Two arginines and a lysine stand side by side on a loop of this target, a regulatory protein from Bacillus, and they give one edge of the binding site a strong positive charge. Beside them lies a greasier helical surface with two exposed tyrosines, a proline and a leucine. The binder is a nanobody, which reaches this site mainly through its three variable loops (CDRs). Every effect described here is read from how a structure prediction model scores the interface. The structures are computed too, and nothing has been measured.

Target sequence: MPKQRPQEMDQLTDPAYYIVLTLLEPKHGYSIMQEIEDMTDDSFTIGPATLYTLLKKLLQEEIIELVNNDNPRRKVYQTTRSGQELLKKEIHRRKWMAEHGERAFQQLKGD
Starting nanobody, the first baseline: EVQLVESGGGLVQAGGSLRLSCVASGITLGVFEVAWYRQPPGNERDWVATIEEDTTDYADSVKGRFTVSRDNAKNTLYLQMNSLEPEDTATYYCWDDFYDIWGQGTLVTVSS

A model of the two together, with the target as the first chain:
């Protein structure tokens, strides 16, 4: 049975999801970590080492790219068009999962 | 309480050597890129050497004379400077990419 190449690219882990989301606008590494903490009220955090590893993977997969800047040593990242499309698919996937869960609980007797 | 502190600067004769250190506190140094810069008197800050993972890179003016290294156990970045020239006179700064922070600098003066 041939599988759709799971294409790890067709799905984003939670850390990768938030990274790609925050990089819809260009950001430097520390700002990515801070924005994720801010938007989730610290309920989700990423350490610098994990962030570094994921940024490298996302760059290699062309989900994000480095943007031109005056200081080439200070890396600034941004989500690519391919990354934006992947993010949209991931948002839809998560909405479906949430709907399935809510439906299951609505069908239980008693709250 | 996050800071980088450079040390090891001083006055040295041309042809001599110095070893600079940069110790980080409050953070783990160099998870991303970490680098040495220098600012010659009256000039802008210039890139000198960098480490990212296990890869090092150097400005052309220092290749073969300077060696950047680090000791993760001591949370310290080093710059070994050999065959120093008067043109190497500058304040040397440590920089961490992820936090985008600088140390206060350590002055190196090379006299002829």
């Amino acid at each position: 049975m041939p599988k759709q190449r799971p294409q790890e690219m067709d799905q984003l882990t939670d850390p990768a999801y938030y990274i790609v989301l925050t990089l819809l606008e260009p950001k430097h590494g520390y700002s990515i970590m801070q924005e994720i903490e801010d938007m989730t009220d610290d309920s989700f955090t990423i350490g610098p080492a994990t962030l570094y590893t994921l940024l490298k993977k996302l760059l290699q997969e062309e989900i994000i790219e480095l943007v031109n800047n005056d200081n080439p040593r200070r890396k600034v990242y941004q989500t690519t068009r391919s990354g934006q499309e992947l993010l949209k698919k991931e948002i839809h996937r998560r909405k479906w999962m949430a709907e399935h869960g809510e439906r299951a609980f609505q069908q239980l007797k008693g709250d | 309480e996050v800071q980088l502190v450079e040390s090891g600067g001083g006055l040295v004769q041309a042809g001599g050597s110095l070893r600079l250190s940069c110790v980080a506190s409050g953070i783990t140094l160099g998870v991303f890129e970490v680098a040495w810069y220098r600012q010659p008197p009256g000039n802008e800050r210039d890139w000198v050497a960098t480490i990212e993972e296990d890869t090092t890179d150097y400005a052309d003016s220092v290749k073969g004379r300077f060696t950047v290294s680090r000791d993760n156990a001591k949370n310290t970045l080093y710059l070994q400077m050999n065959s120093l020239e008067p043109e190497d006179t500058a304040t040397y700064y440590c920089w961490d990419d992820f936090y985008d922070i600088w140390g206060q600098g350590t002055l190196v003066t090379v006299s002829s």

Residues are numbered sequentially along each chain. On the target, the charged trio is Arg73, Arg74 and Lys75, and the greasier surface includes Tyr30, Pro48, Leu51 and Tyr52. In the starting model, the binder's Phe98 (CDR3) sits on that surface, while several of its acidic residues face the basic ones.

The first round tests glutamate 53 to tryptophan, in CDR2. The glutamate packs on and hydrogen-bonds to target Tyr52, and forms a salt bridge with Lys56. The predicted affinity conferred by this mutation trails that of the baseline by a wide margin, so the starting design stays. The model finds no settled placement for the variant, so no new contacts can be read. The salt bridge is forfeited, but tryptophan could in principle stack on a tyrosine, and the cause stays open.

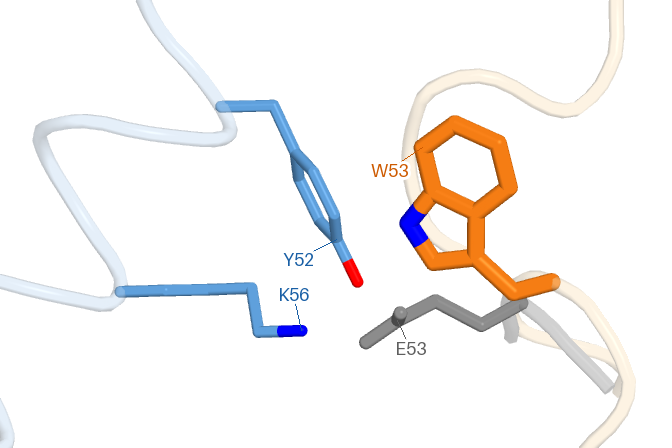
Glutamate 53 to tryptophan near target Tyr52 and Lys56, with the old side chain in gray, the new one in orange and the target in blue. Dashes in these pictures mark polar contacts in a single prediction; the description keeps to bonds found in a majority of the models.

The second round repeats glutamate 53 to tryptophan and adds phenylalanine 98 to asparagine, in CDR3. Phe98 packs on target Gly29, Tyr30, Met33, Pro48 and Leu51, and its backbone pairs with that of Tyr30. The model suggests that the two mutations together strongly hinder recognition of the target, and the baseline is unchanged. Again the pose is unreliable. Asparagine is small and polar, a likely poor match for a greasy patch, though the pair cannot be separated.

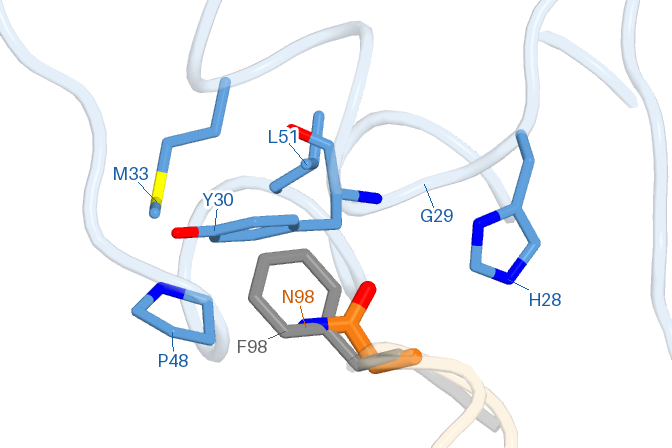
Phenylalanine 98 to asparagine, laid onto the earlier design's pose, near target His28, Gly29, Tyr30, Met33, Pro48 and Leu51.

The third round combines aspartate 57 to leucine, in CDR2, with aspartate 100 to valine, in CDR3. Asp57 makes a salt bridge with target Arg73, and Asp100 both packs on and makes a salt bridge with Arg74. The computed annotation for the pair is affinity-reducing, and heavily so; the starting design remains the baseline. No dependable pose emerges. Both mutations remove a negative charge facing an arginine, which probably contributes.

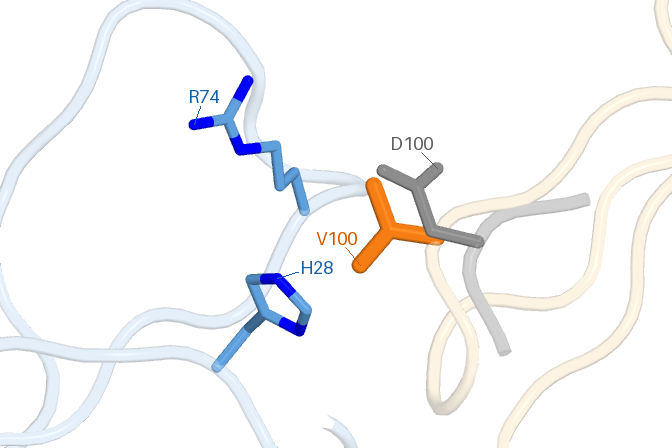
Aspartate 100 to valine near target His28 and Arg74.

The fourth round pairs glutamate 52 to proline, in CDR2, with tyrosine 99 to phenylalanine, in CDR3. Glu52 hydrogen-bonds to target Tyr52 and forms a salt bridge with Lys75; Tyr99 packs on Tyr30. Introducing the pair is predicted to lower affinity for the target, plainly but not drastically, and the baseline holds. Pro52 has no steady contact with the target, whereas Phe99 keeps Tyr30 and adds Pro48. Binder Asp97 also gains contacts with Arg74 and the backbone of Lys75. The likeliest weakness is at 52, where proline's side chain can offer neither the charge nor the hydrogen bond.

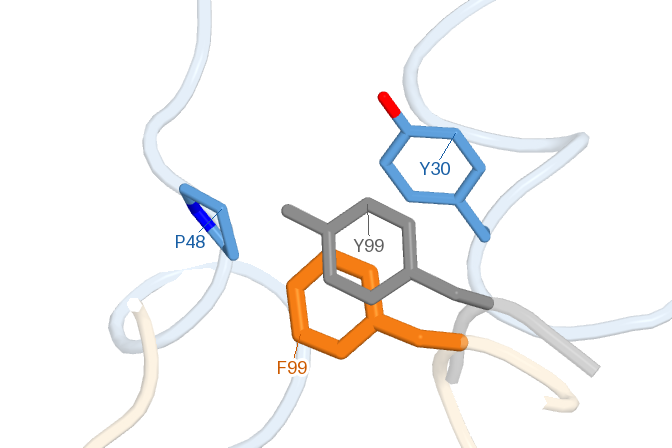
Tyrosine 99 to phenylalanine near target Tyr30 and Pro48.

The fifth round changes two aromatics at once: phenylalanine 32 to leucine, in CDR1, and phenylalanine 98 to isoleucine. Phe32 packs on target Leu51, Tyr52 and Leu55, and Phe98 covers the patch from Gly29 to Leu51 described above. Under this double variant, interaction with the target is predicted to be strongly disfavoured, and the starting design stays in place. The model cannot place the binder with confidence. Both replacements are greasy but smaller and without a ring, so lost aromatic surface is a reasonable suspicion.

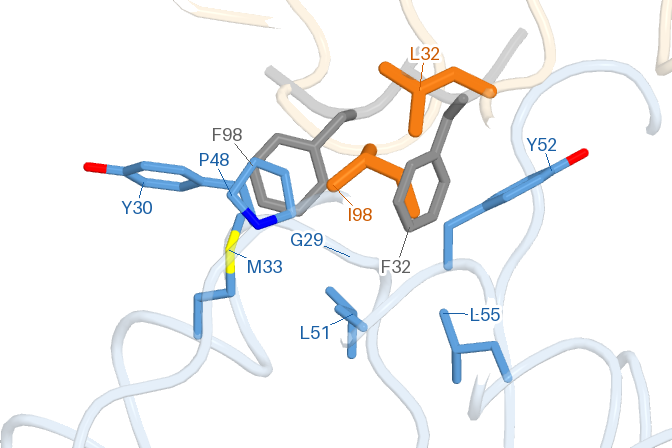
Phenylalanine 98 to isoleucine and phenylalanine 32 to leucine near target Gly29, Tyr30, Met33, Pro48, Leu51, Tyr52 and Leu55.

The sixth round joins aspartate 57 to glutamate with phenylalanine 98 to glutamine. Asp57 holds its salt bridge with target Arg73, and Phe98 its greasy patch and backbone pairing with Tyr30. Evaluated for its predicted effect on binding, the pair gets a clearly unfavorable call, and the baseline does not move. The pose is once more too uncertain to read. Since glutamate keeps the negative charge at 57, the polar glutamine at 98 is the more obvious suspect, but the round does not isolate it.

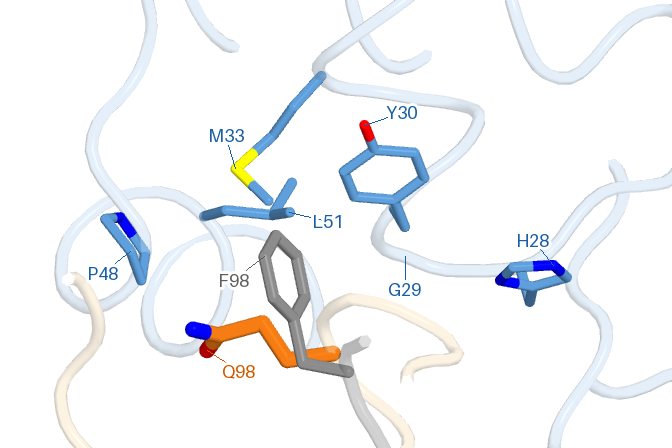
Phenylalanine 98 to glutamine near target His28, Gly29, Tyr30, Met33, Pro48 and Leu51.

The seventh round brings glutamate 33 to glutamine, in CDR1, together with phenylalanine 98 to leucine. Glu33 packs on target Arg73 and forms a salt bridge with Lys75; Phe98 makes the contacts already listed. The predicted affinity conferred by the pair exceeds that of the starting design, so both mutations are carried forward as the new baseline. The Gln33 side chain now hydrogen-bonds to the backbone of Arg73. Leu98 keeps Gly29, Met33, Pro48 and the backbone pairing with Tyr30, but no longer packs on Tyr30 or Leu51, and binder Trp95 loses Arg73. Leucine at least stays greasy, but the contacts do not explain the gain, nor show which mutation brings it.

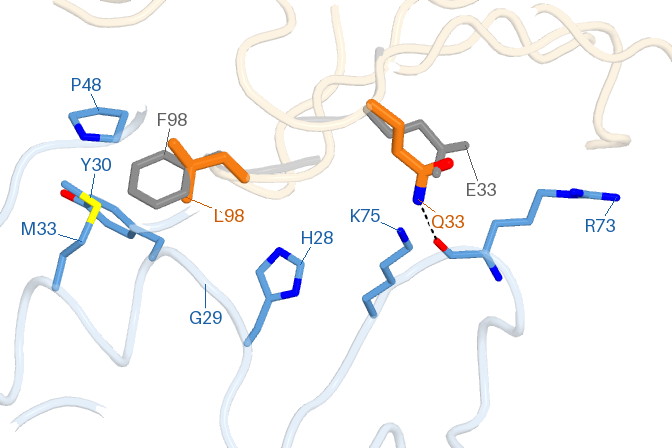
Phenylalanine 98 to leucine and glutamate 33 to glutamine near target His28, Gly29, Tyr30, Met33, Pro48, Arg73 and Lys75.

The eighth round makes a single mutation, glutamine 33 to aspartate. Gln33 is the CDR1 residue whose side chain holds the backbone of target Arg73. The model suggests that the mutation hinders recognition of the target, a plain loss, and the baseline keeps its glutamine. Asp33 forms a salt bridge with Lys75 but gives up the hydrogen bond to Arg73. It seems that added charge does not make up for that bond here.

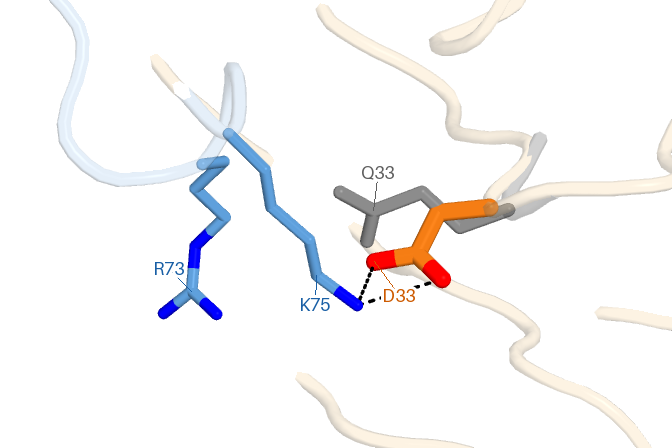
Glutamine 33 to aspartate near target Arg73 and Lys75.

The ninth round sets phenylalanine 32 to tyrosine beside tyrosine 99 to isoleucine. Phe32 packs on target Leu51, Tyr52 and Leu55, and Tyr99 on Tyr30. The computed annotation for the pair is strongly affinity-reducing, so neither mutation is kept. Tyr32 touches only Tyr52, and Ile99 leaves Tyr30 for Met33 and Pro48. Around them, binder Val31 shifts from Pro48 and Ala49 to Tyr52, and Glu52 loses its hydrogen bond to Tyr52. Losing the aromatic ring that faces Tyr30 may be part of the cost.

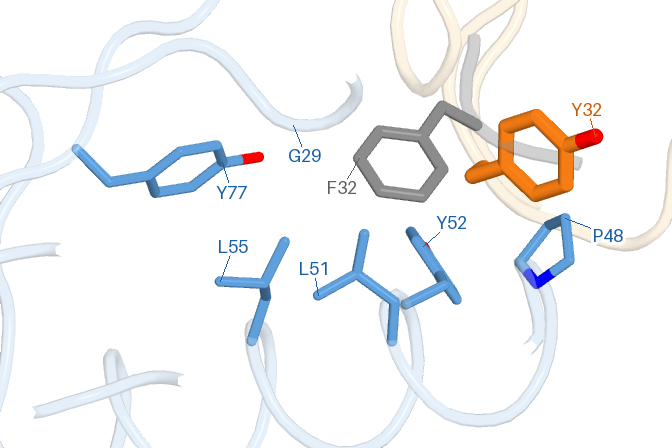
Phenylalanine 32 to tyrosine near target Gly29, Pro48, Leu51, Tyr52, Leu55 and Tyr77.

The tenth round couples valine 31 to aspartate, in CDR1, with leucine 98 to phenylalanine, the residue the starting design has there. Val31 packs on target Pro48 and Ala49; Leu98 packs on Gly29, Met33 and Pro48 and pairs with the backbone of Tyr30. Introducing both is predicted to raise affinity for the target, and the pair joins glutamine 33 in the new baseline. Asp31 merely grazes Tyr52. Phe98 regains Tyr30 and Leu51, and its backbone also hydrogen-bonds to His28, while Trp95 again packs on Arg73. The larger aromatic side chain plausibly helps by covering more of the patch; what aspartate 31 adds is unresolved.

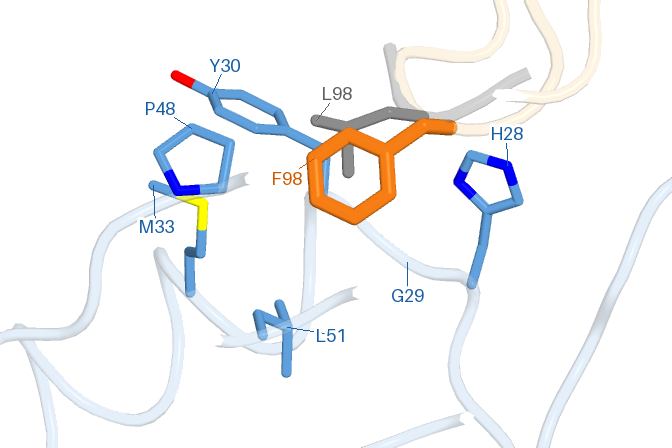
Leucine 98 to phenylalanine near target His28, Gly29, Tyr30, Met33, Pro48 and Leu51.

The eleventh round alters two CDR3 neighbours, tyrosine 99 to glutamine and aspartate 100 to phenylalanine. Tyr99 packs on target Tyr30; Asp100 packs on His28 and Arg74 and forms a salt bridge with the latter. Under this variant, interaction with the target is predicted to be strongly disfavoured, and the baseline stands. The model offers no trustworthy arrangement. Phenylalanine cannot replace the negative charge opposite Arg74, a probable part of the problem.

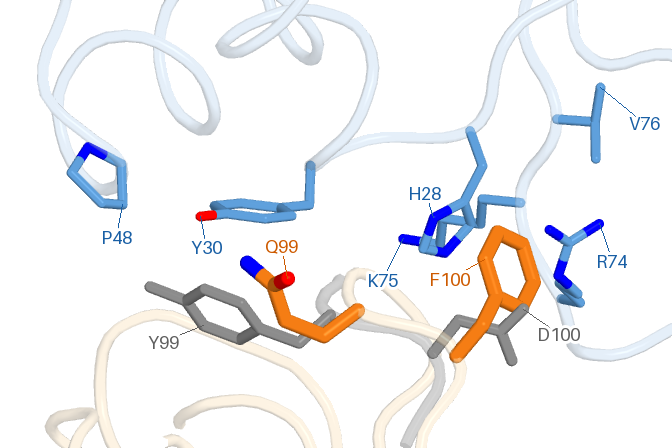
Aspartate 100 to phenylalanine and tyrosine 99 to glutamine, laid onto the earlier design's pose, near target His28, Tyr30, Pro48, Arg74, Lys75 and Val76.

The twelfth round isolates position 98 with phenylalanine 98 to histidine. In the baseline, Phe98 packs on target Gly29, Tyr30, Met33, Pro48 and Leu51, with backbone hydrogen bonds to His28 and Tyr30. Evaluated for its predicted effect on binding, the mutation earns a markedly unfavorable call, and phenylalanine is retained. No firm pose survives. Histidine has a ring, but a smaller and more polar one, which presumably suits this greasy surface poorly.

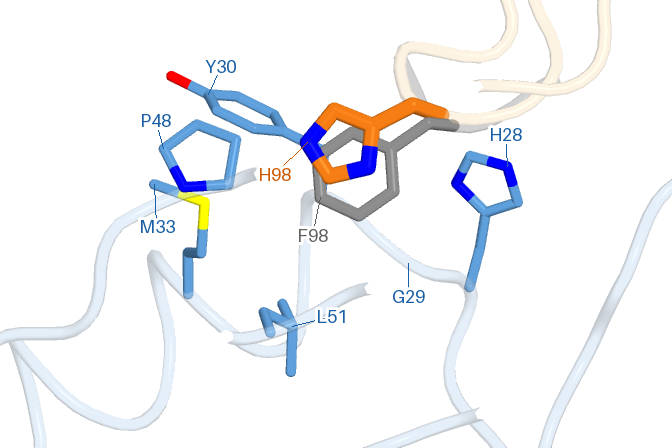
Phenylalanine 98 to histidine, laid onto the earlier design's pose, near target His28, Gly29, Tyr30, Met33, Pro48 and Leu51.

The thirteenth round returns to tyrosine 99 to glutamine, now with aspartate 100 to asparagine. The old contacts are Tyr99 on target Tyr30, and Asp100 on His28 and Arg74 with its salt bridge. The predicted affinity conferred by the pair falls far short of the baseline's, so the baseline carries on unaltered. This time the contacts are readable: Gln99 still packs on Tyr30 and Asn100 on Arg74, but the salt bridge is gone, as is the hydrogen bond from the backbone of binder Asp97 to His28. Asparagine is close to aspartate in size but uncharged, so the missing charge is a sensible suspect.

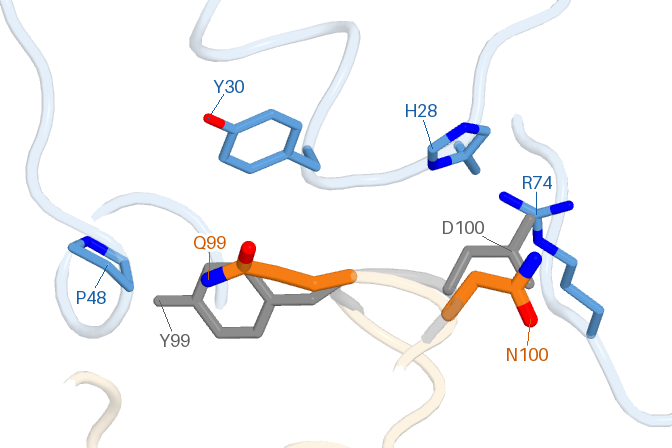
Tyrosine 99 to glutamine and aspartate 100 to asparagine near target His28, Tyr30, Pro48 and Arg74.

The fourteenth round links aspartate 57 to threonine with tryptophan 95 to histidine, in CDR3. Asp57 only brushes target Arg73 in this baseline, while Trp95 packs on both Arg73 and Arg74. The model suggests that the pair hinders recognition of the target, a plain setback, and the baseline is kept. Neither new residue holds a steady contact. Gln33 and Phe98 gain contacts with Tyr52, but binder Tyr37 loses a hydrogen bond to Asn71. Histidine offers less surface than tryptophan to lay over the arginines, which may account for some of the loss.

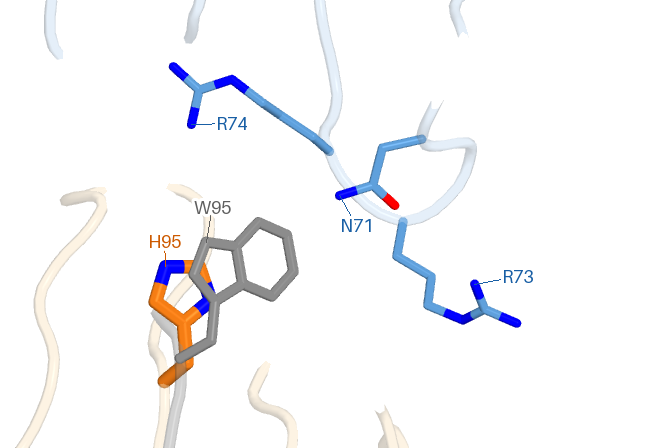
Tryptophan 95 to histidine near target Asn71, Arg73 and Arg74.

The fifteenth round puts threonine 50 to aspartate, in CDR2, alongside phenylalanine 98 to serine. Thr50 makes only slight contact with target Arg73, and Phe98 fills its usual patch. The computed annotation for the pair is affinity-reducing by a large margin, and the baseline is left as it is. The binder's placement is not resolved. Serine is tiny and polar, so it probably leaves the greasy patch uncovered, though aspartate 50 is not tested separately.

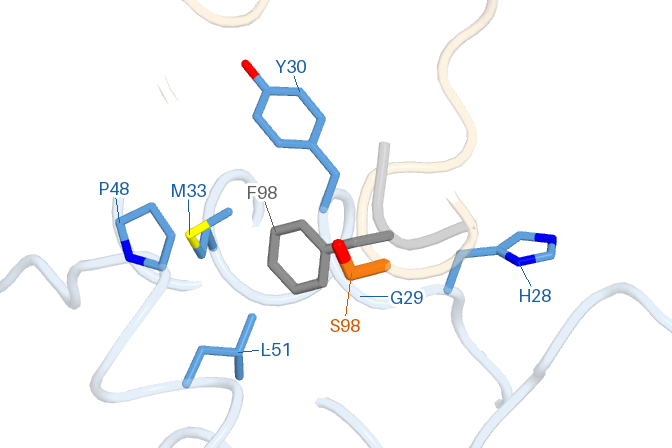
Phenylalanine 98 to serine near target His28, Gly29, Tyr30, Met33, Pro48 and Leu51.

The sixteenth round tries glutamate 53 to tryptophan alone, as in the first round, but with aspartate 31 and glutamine 33 now in place. Glu53 holds a salt bridge with target Lys56. Introducing tryptophan here is predicted to raise affinity for the target, and the mutation enters the baseline. Trp53 packs on Tyr52, Thr53 and Lys56, the backbone of Gln33 hydrogen-bonds to Tyr52, and Phe98 reaches Tyr52 too, while Tyr37 loses Asn71. A broad aromatic surface against Tyr52 is the likely benefit. Why the same mutation fails in the starting design is not explained by the contacts.

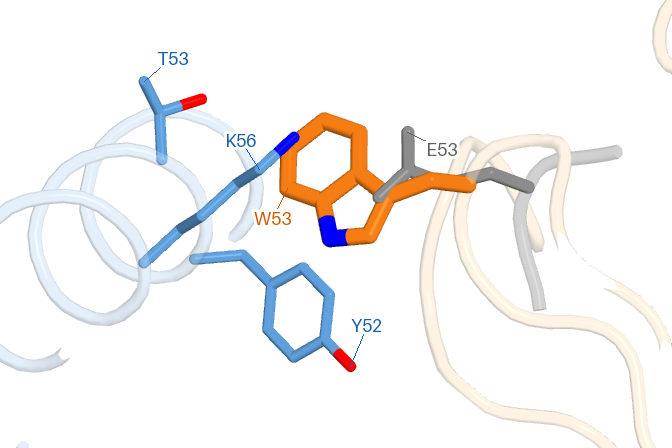
Glutamate 53 to tryptophan near target Tyr52, Thr53 and Lys56.

That variant is the best of the run, predicted to be far better than the starting design. It differs from it by aspartate 31, glutamine 33 and tryptophan 53.

Final design: EVQLVESGGGLVQAGGSLRLSCVASGITLGDFQVAWYRQPPGNERDWVATIEWDTTDYADSVKGRFTVSRDNAKNTLYLQMNSLEPEDTATYYCWDDFYDIWGQGTLVTVSS

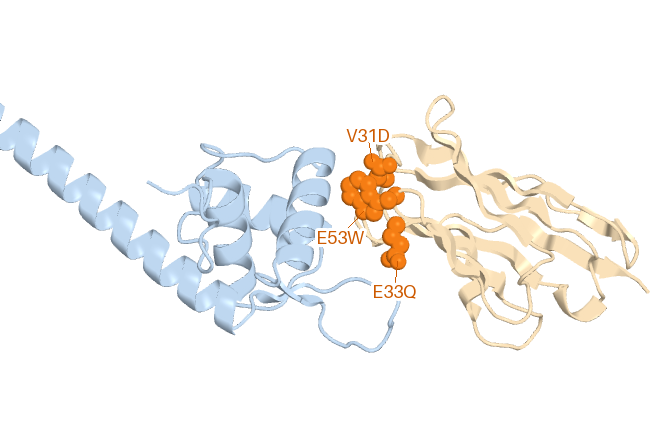
The whole final complex, with the target in pale blue, the binder in pale orange and the side chains that differ from the start as orange spheres.

What the predictions favor, then, is a binder that treats this site as two surfaces. Over Gly29, Tyr30, Leu51 and Tyr52, position 98 wants a large greasy side chain. Phenylalanine serves best, and leucine appears in one improved design. Histidine fails on its own, and asparagine, glutamine, serine and isoleucine fail in company with other mutations. Beside it, tryptophan at 53 is favored over Tyr52 and Lys56, but only in the later background, so it is worth retesting whenever its surroundings change.

Along the basic loop, matched charge helps in particular places. Aspartate 100 facing Arg74 and glutamate 52 facing Lys75 look worth keeping, since every replacement tried there does worse, though always alongside a second mutation. More charge is not automatically better: at 33, glutamine holding the backbone of Arg73 is preferred to aspartate in a clean comparison. Tryptophan 95 over the two arginines, tyrosine 99 on Tyr30 and phenylalanine 32 near Tyr52 also seem best left alone, with the same caution about paired mutations. The share owed to aspartate 31 remains unknown. Above all, the predictions advise against small or polar side chains at 98 and against giving up the negative charge at 100.